Side-chain edits to a minibinder against Bacillus subtilis YqjB

A loop arginine, set beside a run of largely hydrophobic strand residues, is the most distinctive residue of the site examined here. The target is the catalytic domain of YqjB, a putative L,D-transpeptidase from Bacillus subtilis, and the binder is a helical protein of 63 residues.

Target sequence: PYVIVNKRTNELAVILDNKVEGVYSVATGKTDDLTPEGEFSVTVKAENPYYRKKNIEGGSPDNPLGARWIGFDAKGTDGRIYGIHGTNREESVGKFVSNGCIRMHNDEVVHLFQTIPVGTRVLIT

Starting binder sequence: MNYEKFSSKELFKMLKKYAKEYKKTKDKKVTDKIFLIEYVLFKRGLFAEYKSWKEAQKYYAKQ

Predicted structure:
């Protein structure tokens, strides 16, 4: 499968077998430069990710990463800095509000997590 | 539609057309077409060309 993120529309598309299998609303960076453009690969996946910045346990309603972390290798990183993840603020999805990561509704990121393996190509435009 | 059968020049023309159409209509069916064209250009190794084209559209749209 392929993942394409359009920062102009705040949409994430999953391409499977040359067809659009789903299109999901996302939040992206507050400014255009925060969410990197380019072609990347999924390198890390985690269920109920721990939020290290504030030491918030995975699964906590206070955890801003929500249900899943799907990390990719933007800007020479290893998938632990940039990623597609859930949220504890569902109302923020669709807005330009993040610090660079791609935020999805929790039920939709759970589905995406099940659909795409490590190695999936991600294009951010 | 099978966008693989079109030349890359044709795909860029179609992309310009559908980007304008989306701006007017906000029709989600148009965004599916845009995603599929982008996917084909990406598979052809034309990401750098696509990025340059995209930036040129943004520049001209502001004028």
């Amino acid at each position: 499968p392929y993942v394409i993120v359009n920062k102009r529309t705040n949409e994430l598309a999953v391409i499977l077998d040359n067809k659009v299998e789903g299109v999901y609303s996302v939040a992206t960076g507050k400014t255009d430069d925060l969410t990197p453009e380019g072609e990347f690969s999924v390198t890390v996946k985690a269920e109920n990710p721990y939020y290290r910045k504030k030491n918030i346990e995975g699964g906590s309603p206070d955890n801003p990463l929500g249900a899943r972390w799907i990390g990719f290798d933007a800007k020479g990183t290893d998938g632990r800095i940039y990623g597609i993840h859930g949220t504890n603020r569902e109302e923020s999805v669709g807005k330009f509000v993040s610090n660079g990561c791609i935020r999805m509704h929790n039920d939709e990121v759970v589905h995406l997590f099940q659909t795409i393996p490590v190695g999936t190509r991600v294009l951010i435009t | 539609m099978n966008y693989e059968k079109f030349s890359s020049k044709e795909l860029f023309k179609m992309l310009k057309k559908y980007a304008k159409e989306y701006k007017k209509t906000k029709d989600k069916k148009v965004t599916d077409k845009i995603f599929l064209i982008e996917y084909v250009l990406f598979k052809r190794g034309l990401f750098a060309e696509y990025k340059s084209w995209k930036e040129a559209q943004k520049y001209y749209a502001k004028q």

Each design is made from the current lead, initially the starting binder, and compared with it. All structures, and every gain, loss or tie described, come from computation rather than measurement.

Design 1. The T31S/Y39N/F47Y variant is predicted to bind more weakly than the current lead. It shortens two side chains on binder helix 2 and adds a hydroxyl to a ring on helix 3. Neither binder can be placed reliably on the target, so contacts cannot explain the loss.

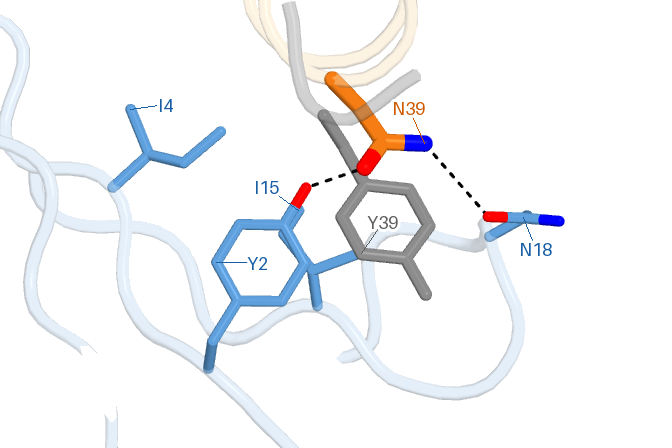
Y39N near target Tyr2, Ile4, Ile15 and Asn18, with the old side chain gray, the new one orange and target residues blue. Only one of the repeated predictions is pictured each time, with dashes for its possible hydrogen bonds; the discussion ignores those that don't recur across predictions.

Design 2. With K28R/F42M, predicted affinity stays about where it is. On binder helix 2, position 28 keeps its positive charge and position 42 trades a ring for a flexible hydrophobic chain. No dependable binding mode emerges, and the edits are set aside.

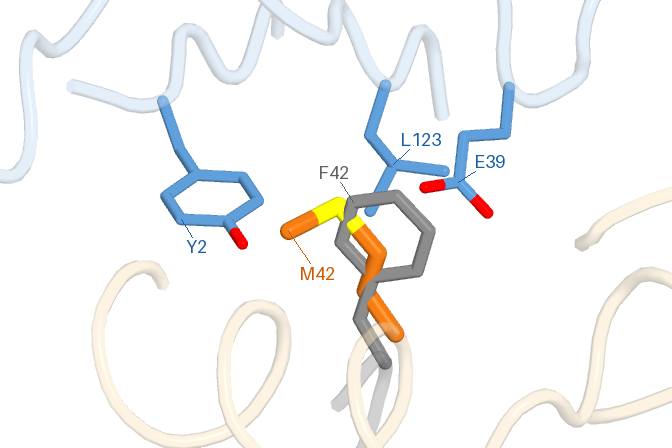
F42M with target Tyr2, Glu39 and Leu123.

Design 3. If Y39M/K43R is tested, it is expected to come out level with the current lead. Binder helix 2 loses an aromatic ring and exchanges one basic residue for another. Its placement remains uncertain, and neither edit is kept.

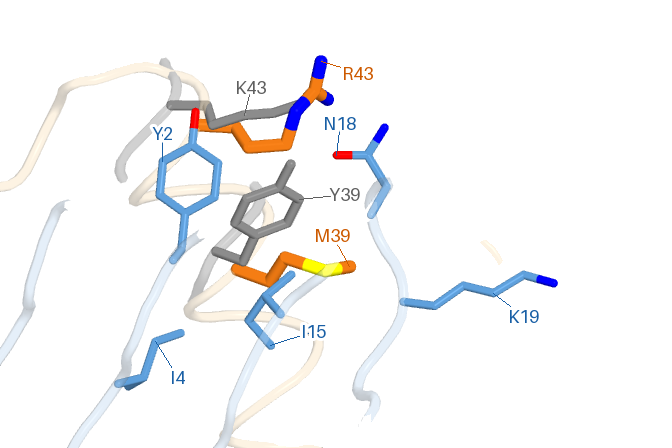
Y39M/K43R with target Tyr2, Ile4, Ile15, Asn18 and Lys19.

Design 4. The Y50D variant is modelled as binding slightly more weakly than the current lead. A short acid replaces a large aromatic residue on binder helix 3. Aspartate generally suits helix interiors poorly, which may contribute, but there are no trustworthy contacts to consult.

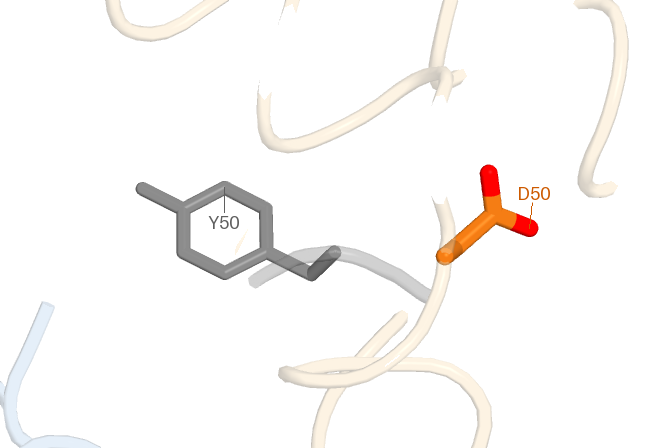
Y50D, with the old binder laid onto the new pose and no target residue close enough to draw.

Design 5. With F35W/F42K, affinity is predicted to decrease. One edit enlarges a ring on binder helix 2, and the other replaces a ring with a charged chain. Without a settled pose or a separate test of each edit, the loss cannot be assigned to either.

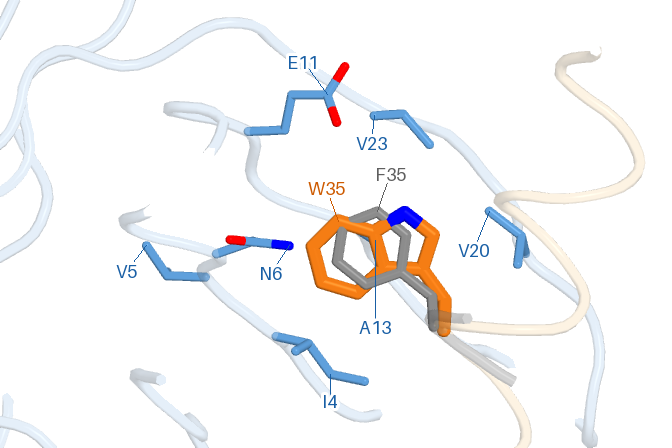
F35W among target residues including Ile4, Asn6, Glu11, Ala13 and Val23.

Design 6. E38K/Y39I/K54N is expected to come out behind the current lead. It reverses a charge and introduces a β-branched residue on binder helix 2, and removes a positive charge from helix 4. The binding geometry is unresolved, as is the cause of the decline.

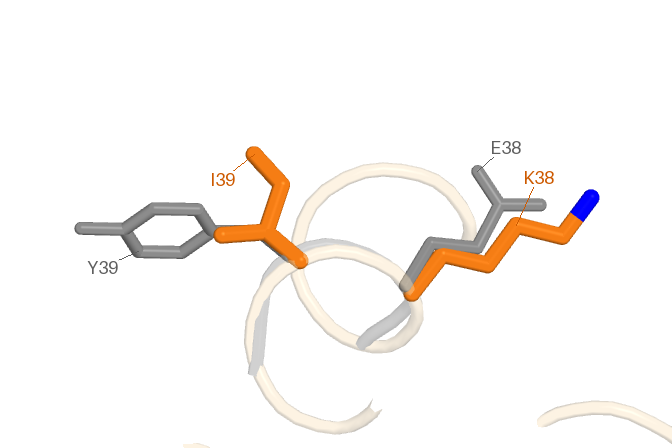
E38K/Y39I, with the old binder laid onto the new pose and no target residue near enough to show.

Design 7. The F42Y/F47Q variant and the current lead are predicted to bind about equally. Making these two binder phenylalanines more polar yields no well-defined complex, and the edits are dropped.

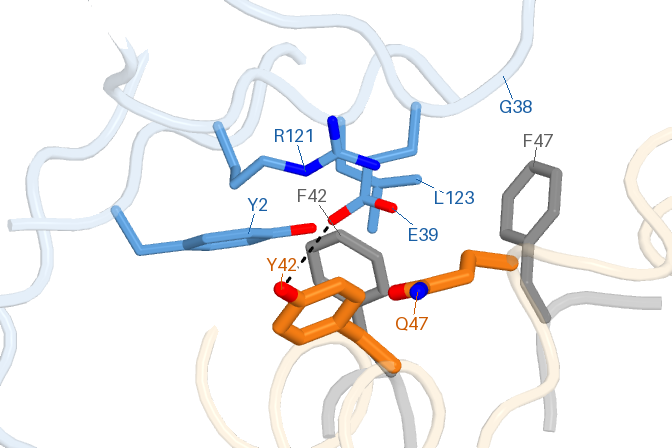
F42Y/F47Q with target Tyr2, Gly38, Glu39, Arg121 and Leu123.

Design 8. With Y39M alone, computed affinity is essentially unchanged. This agrees with design 3, although an uncertain pose says little about what binder position 39 touches. The starting binder remains the current lead.

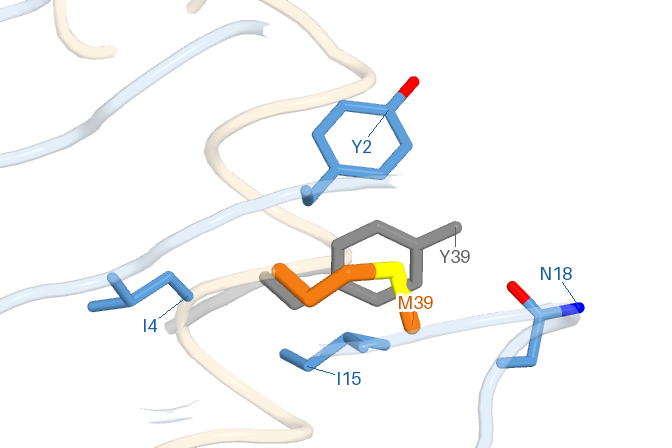
Y39M with target Tyr2, Ile4, Ile15 and Asn18.

Design 9. If Y22H is tested, it is predicted to come out ahead of the current lead. The binder now takes a defined position, with His22 on its first helix resting against target Thr9 and hydrogen bonding to target Glu11. A ring bearing a hydrogen-bond donor plausibly suits this pair, but tyrosine is such a ring too, so these contacts do not explain the advantage. This design becomes the current lead.

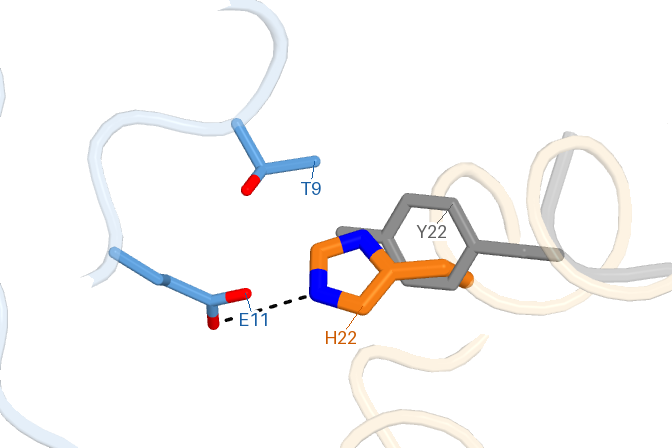
Y22H with target Thr9 and Glu11.

Design 10. The H22Y/T31L/D32E variant is predicted to bind more tightly than the current lead. The restored binder Tyr22 makes the same contacts as histidine. On binder helix 2, Leu31 lies against target Glu11, whereas threonine met target Val23, and Glu32 retains the contact with target Val20.

Elsewhere, binder Lys54 gains a backbone hydrogen bond to target Glu37, while binder Leu36 leaves target Lys19 and binder Trp53 loses its hydrogen bond to target Thr125. Leucine and glutamate favor helices more than threonine and aspartate do, so they may steady helix 2, though neither is tested alone. All three edits are carried forward.

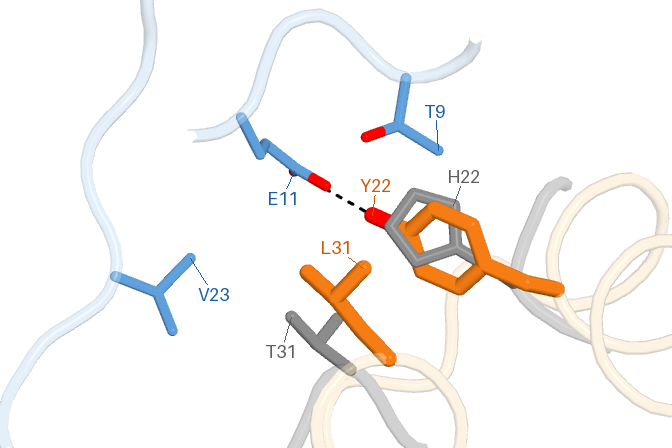
H22Y/T31L with target Thr9, Glu11 and Val23.

Design 11. With E38A/F47D/E49D, predicted affinity falls sharply, and the binder no longer has a reliable placement. In the current lead, binder Glu38 touches target Ile4, hydrogen bonds to target Asn6 and Thr125, and forms a salt bridge with target Arg8, the loop arginine. Alanine can make none of these polar interactions.

Binder Phe47 lies against target Glu39 and forms a backbone hydrogen bond with it, so an aspartate there could be repelled. Binder Glu49 has no persistent target contact. The first two edits are the likelier causes, but their shares cannot be separated.

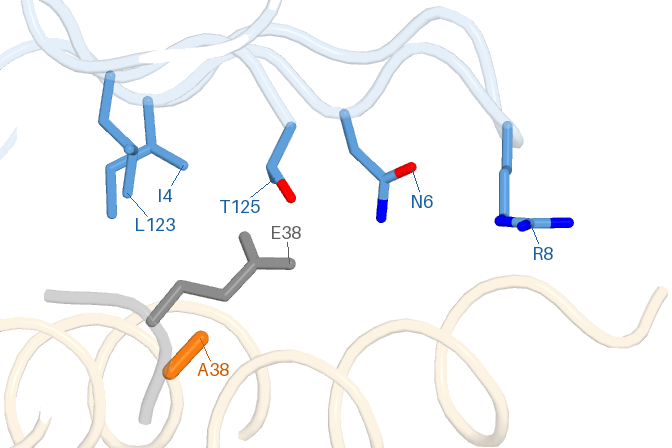
E38A with target Ile4, Asn6, Arg8, Leu123 and Thr125.

Design 12. E32V/F42M/A61L is expected to finish level with the current lead. Binder Val32 meets target Val20 as glutamate does, suggesting that this contact needs no charge. Binder Met42 keeps the ring's contacts with target Tyr2, Glu39 and Leu123 but gives up target Arg121 and Val122. Binder position 61 makes no lasting contact in either form. Among other shifts, binder Leu36 regains target Lys19, while binder Glu38 loses target Ile4 and Asn6. The edits are not retained.

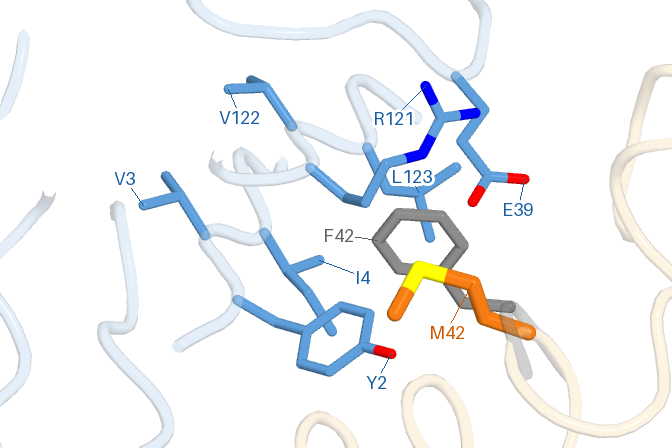
F42M among target residues including Tyr2, Glu39, Arg121, Val122 and Leu123.

Design 13. The K28R/E32V/S52N variant is modelled as binding about as well as the current lead. Binder Arg28 reaches target Val23 and hydrogen bonds to its backbone, where lysine has no stable partner, and binder Val32 still touches target Val20. In a binder loop, Asn52 loses serine's contact with target Glu37. Binder Glu38 again loses target Ile4 and Asn6. Gains and losses may cancel, and the current lead stands.

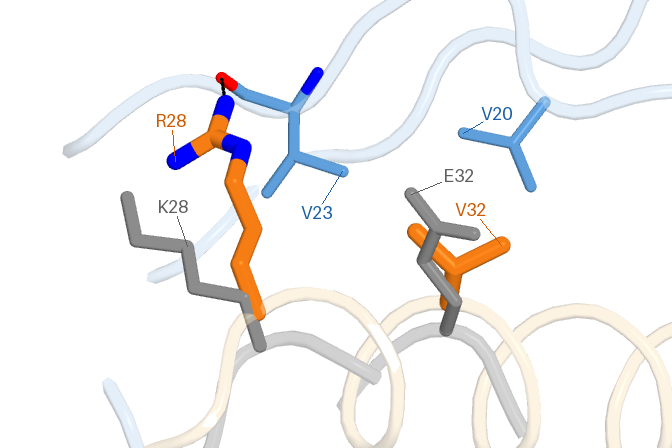
K28R/E32V with target Val20 and Val23.

Design 14. With W53Y/A56L, predicted affinity probably decreases. On binder helix 4, Trp53 lies against target Glu37 and Thr125 and makes a backbone hydrogen bond to the former. Tyrosine holds none of these contacts, perhaps because its smaller ring cannot span the same surface. Binder position 56 has no regular partner before or after. Binder Tyr50 picks up target Thr125, but binder Glu38 loses target Ile4 and Asn6. Both edits are discarded.

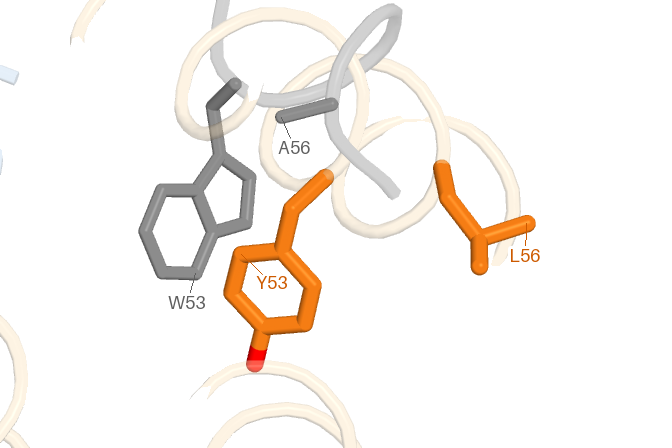
W53Y/A56L, with the old binder laid onto the new pose and no target residue within drawing range.

Design 15. If E32I/W53Y/K54N is tested, the prediction is that it probably comes out behind the current lead. Binder Ile32 preserves the contact with target Val20, while binder Tyr53 again disengages. Binder Asn54 hydrogen bonds to target Arg8 and Thr125, but forfeits lysine's salt bridge with target Asp32 and its contacts with target Glu37. The resemblance to design 14 points to W53Y without isolating it, and the edits are dropped.

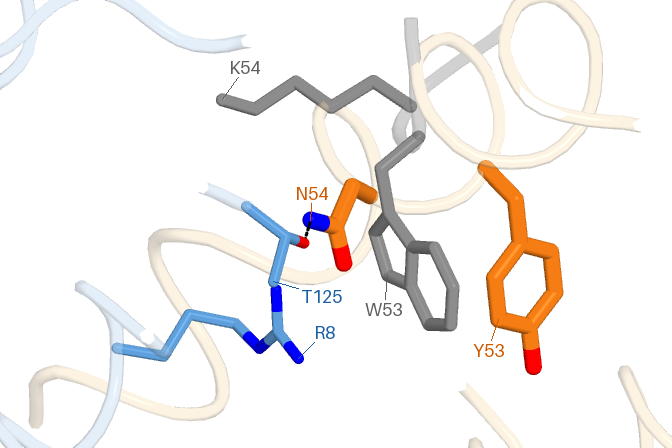
W53Y/K54N with target Arg8 and Thr125, the old binder laid onto the new pose.

Design 16. The K28R/F42M variant is predicted to bind more tightly than the current lead. Binder Arg28 adds a contact with target Val23, and binder Met42 sits against target Tyr2, Glu39 and Leu123, releasing target Arg121 and Val122. Binder Tyr22 and Leu36 gain packing against target Glu11 and Lys19, respectively.

The same pair is neutral in design 2, so its benefit appears to depend on the edits adopted since. Unlike designs 12 and 13, which each contain one of the pair, this design leaves the binder Glu38 network intact, which may explain the difference. Both edits are carried forward.

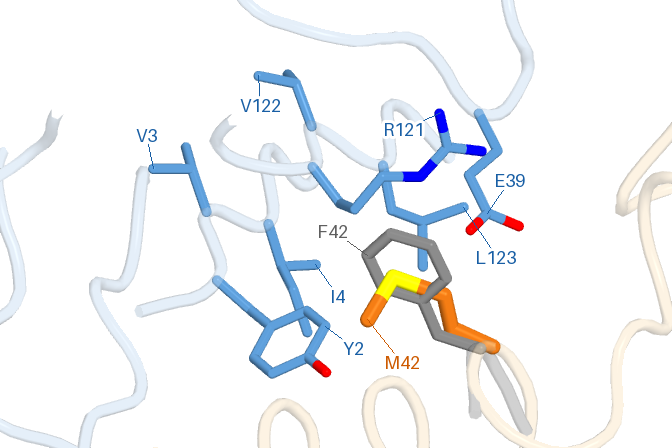
F42M with target Tyr2, Val3, Ile4, Glu39, Arg121, Val122 and Leu123.

Design 17. With K9E/A19E/A48G, affinity is expected to stay put. On binder helix 1, Glu19 forms a salt bridge with target Arg8 and a hydrogen bond to target Asn6, where alanine has no lasting contact. Binder positions 9 and 48 remain unengaged. The new bonds may add little because binder Glu38 already serves both partners, or glycine may offset them by loosening helix 3. The edits are not kept.

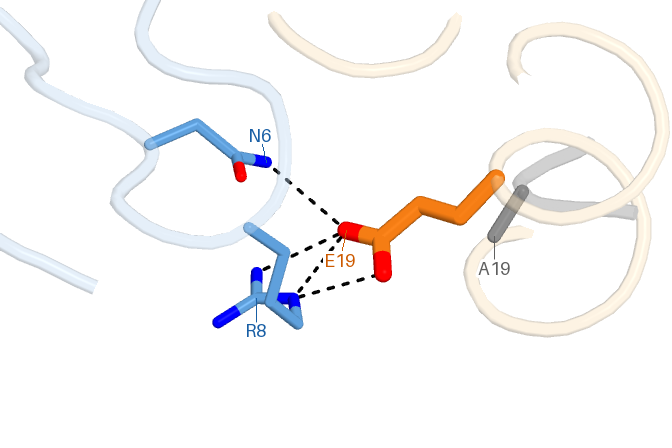
A19E with target Asn6 and Arg8.

The best binder overall is design 16, which differs from the start by K28R/T31L/D32E/F42M. It is predicted to bind far better than the starting binder, and its interface is modelled with moderate confidence.

Final binder sequence: MNYEKFSSKELFKMLKKYAKEYKKTKDRKVLEKIFLIEYVLMKRGLFAEYKSWKEAQKYYAKQ

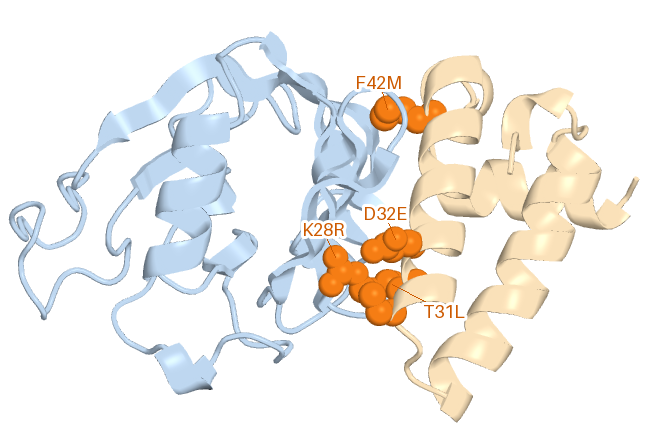
The final complex, with the target pale blue, the binder pale orange and side chains that differ from the start as orange spheres.

The predictions favor a binder that lays a largely hydrophobic helix across the target's strands. In the final model, binder Phe35 covers a patch including target Ile4, Ala13 and Val23, and binder Leu36 meets target Lys19 and Val20. Binder Tyr39 rests on target Tyr2 and Ile15 and hydrogen bonds to target Asn18. On the same binder helix, Leu31 with Glu32 and Arg28 with Met42 are favored in combination, although valine and isoleucine at position 32 also reach target Val20.

Around this core, the models favor a glutamate at binder position 38 to engage target Arg8, Asn6 and Thr125, and a hydrogen-bonding ring at binder position 22 for target Thr9 and Glu11. They also retain binder Phe47 against target Gly38 and Leu123, binder Trp53 against target Glu37 and Thr125, and a positive binder Lys54 beside target Asp32 and Glu37. They argue most strongly against removing the acid at binder position 38 while placing one at 47, and more tentatively against shrinking binder Trp53 to tyrosine. Extra hydrogen bonds or salt bridges do not by themselves ensure a predicted gain.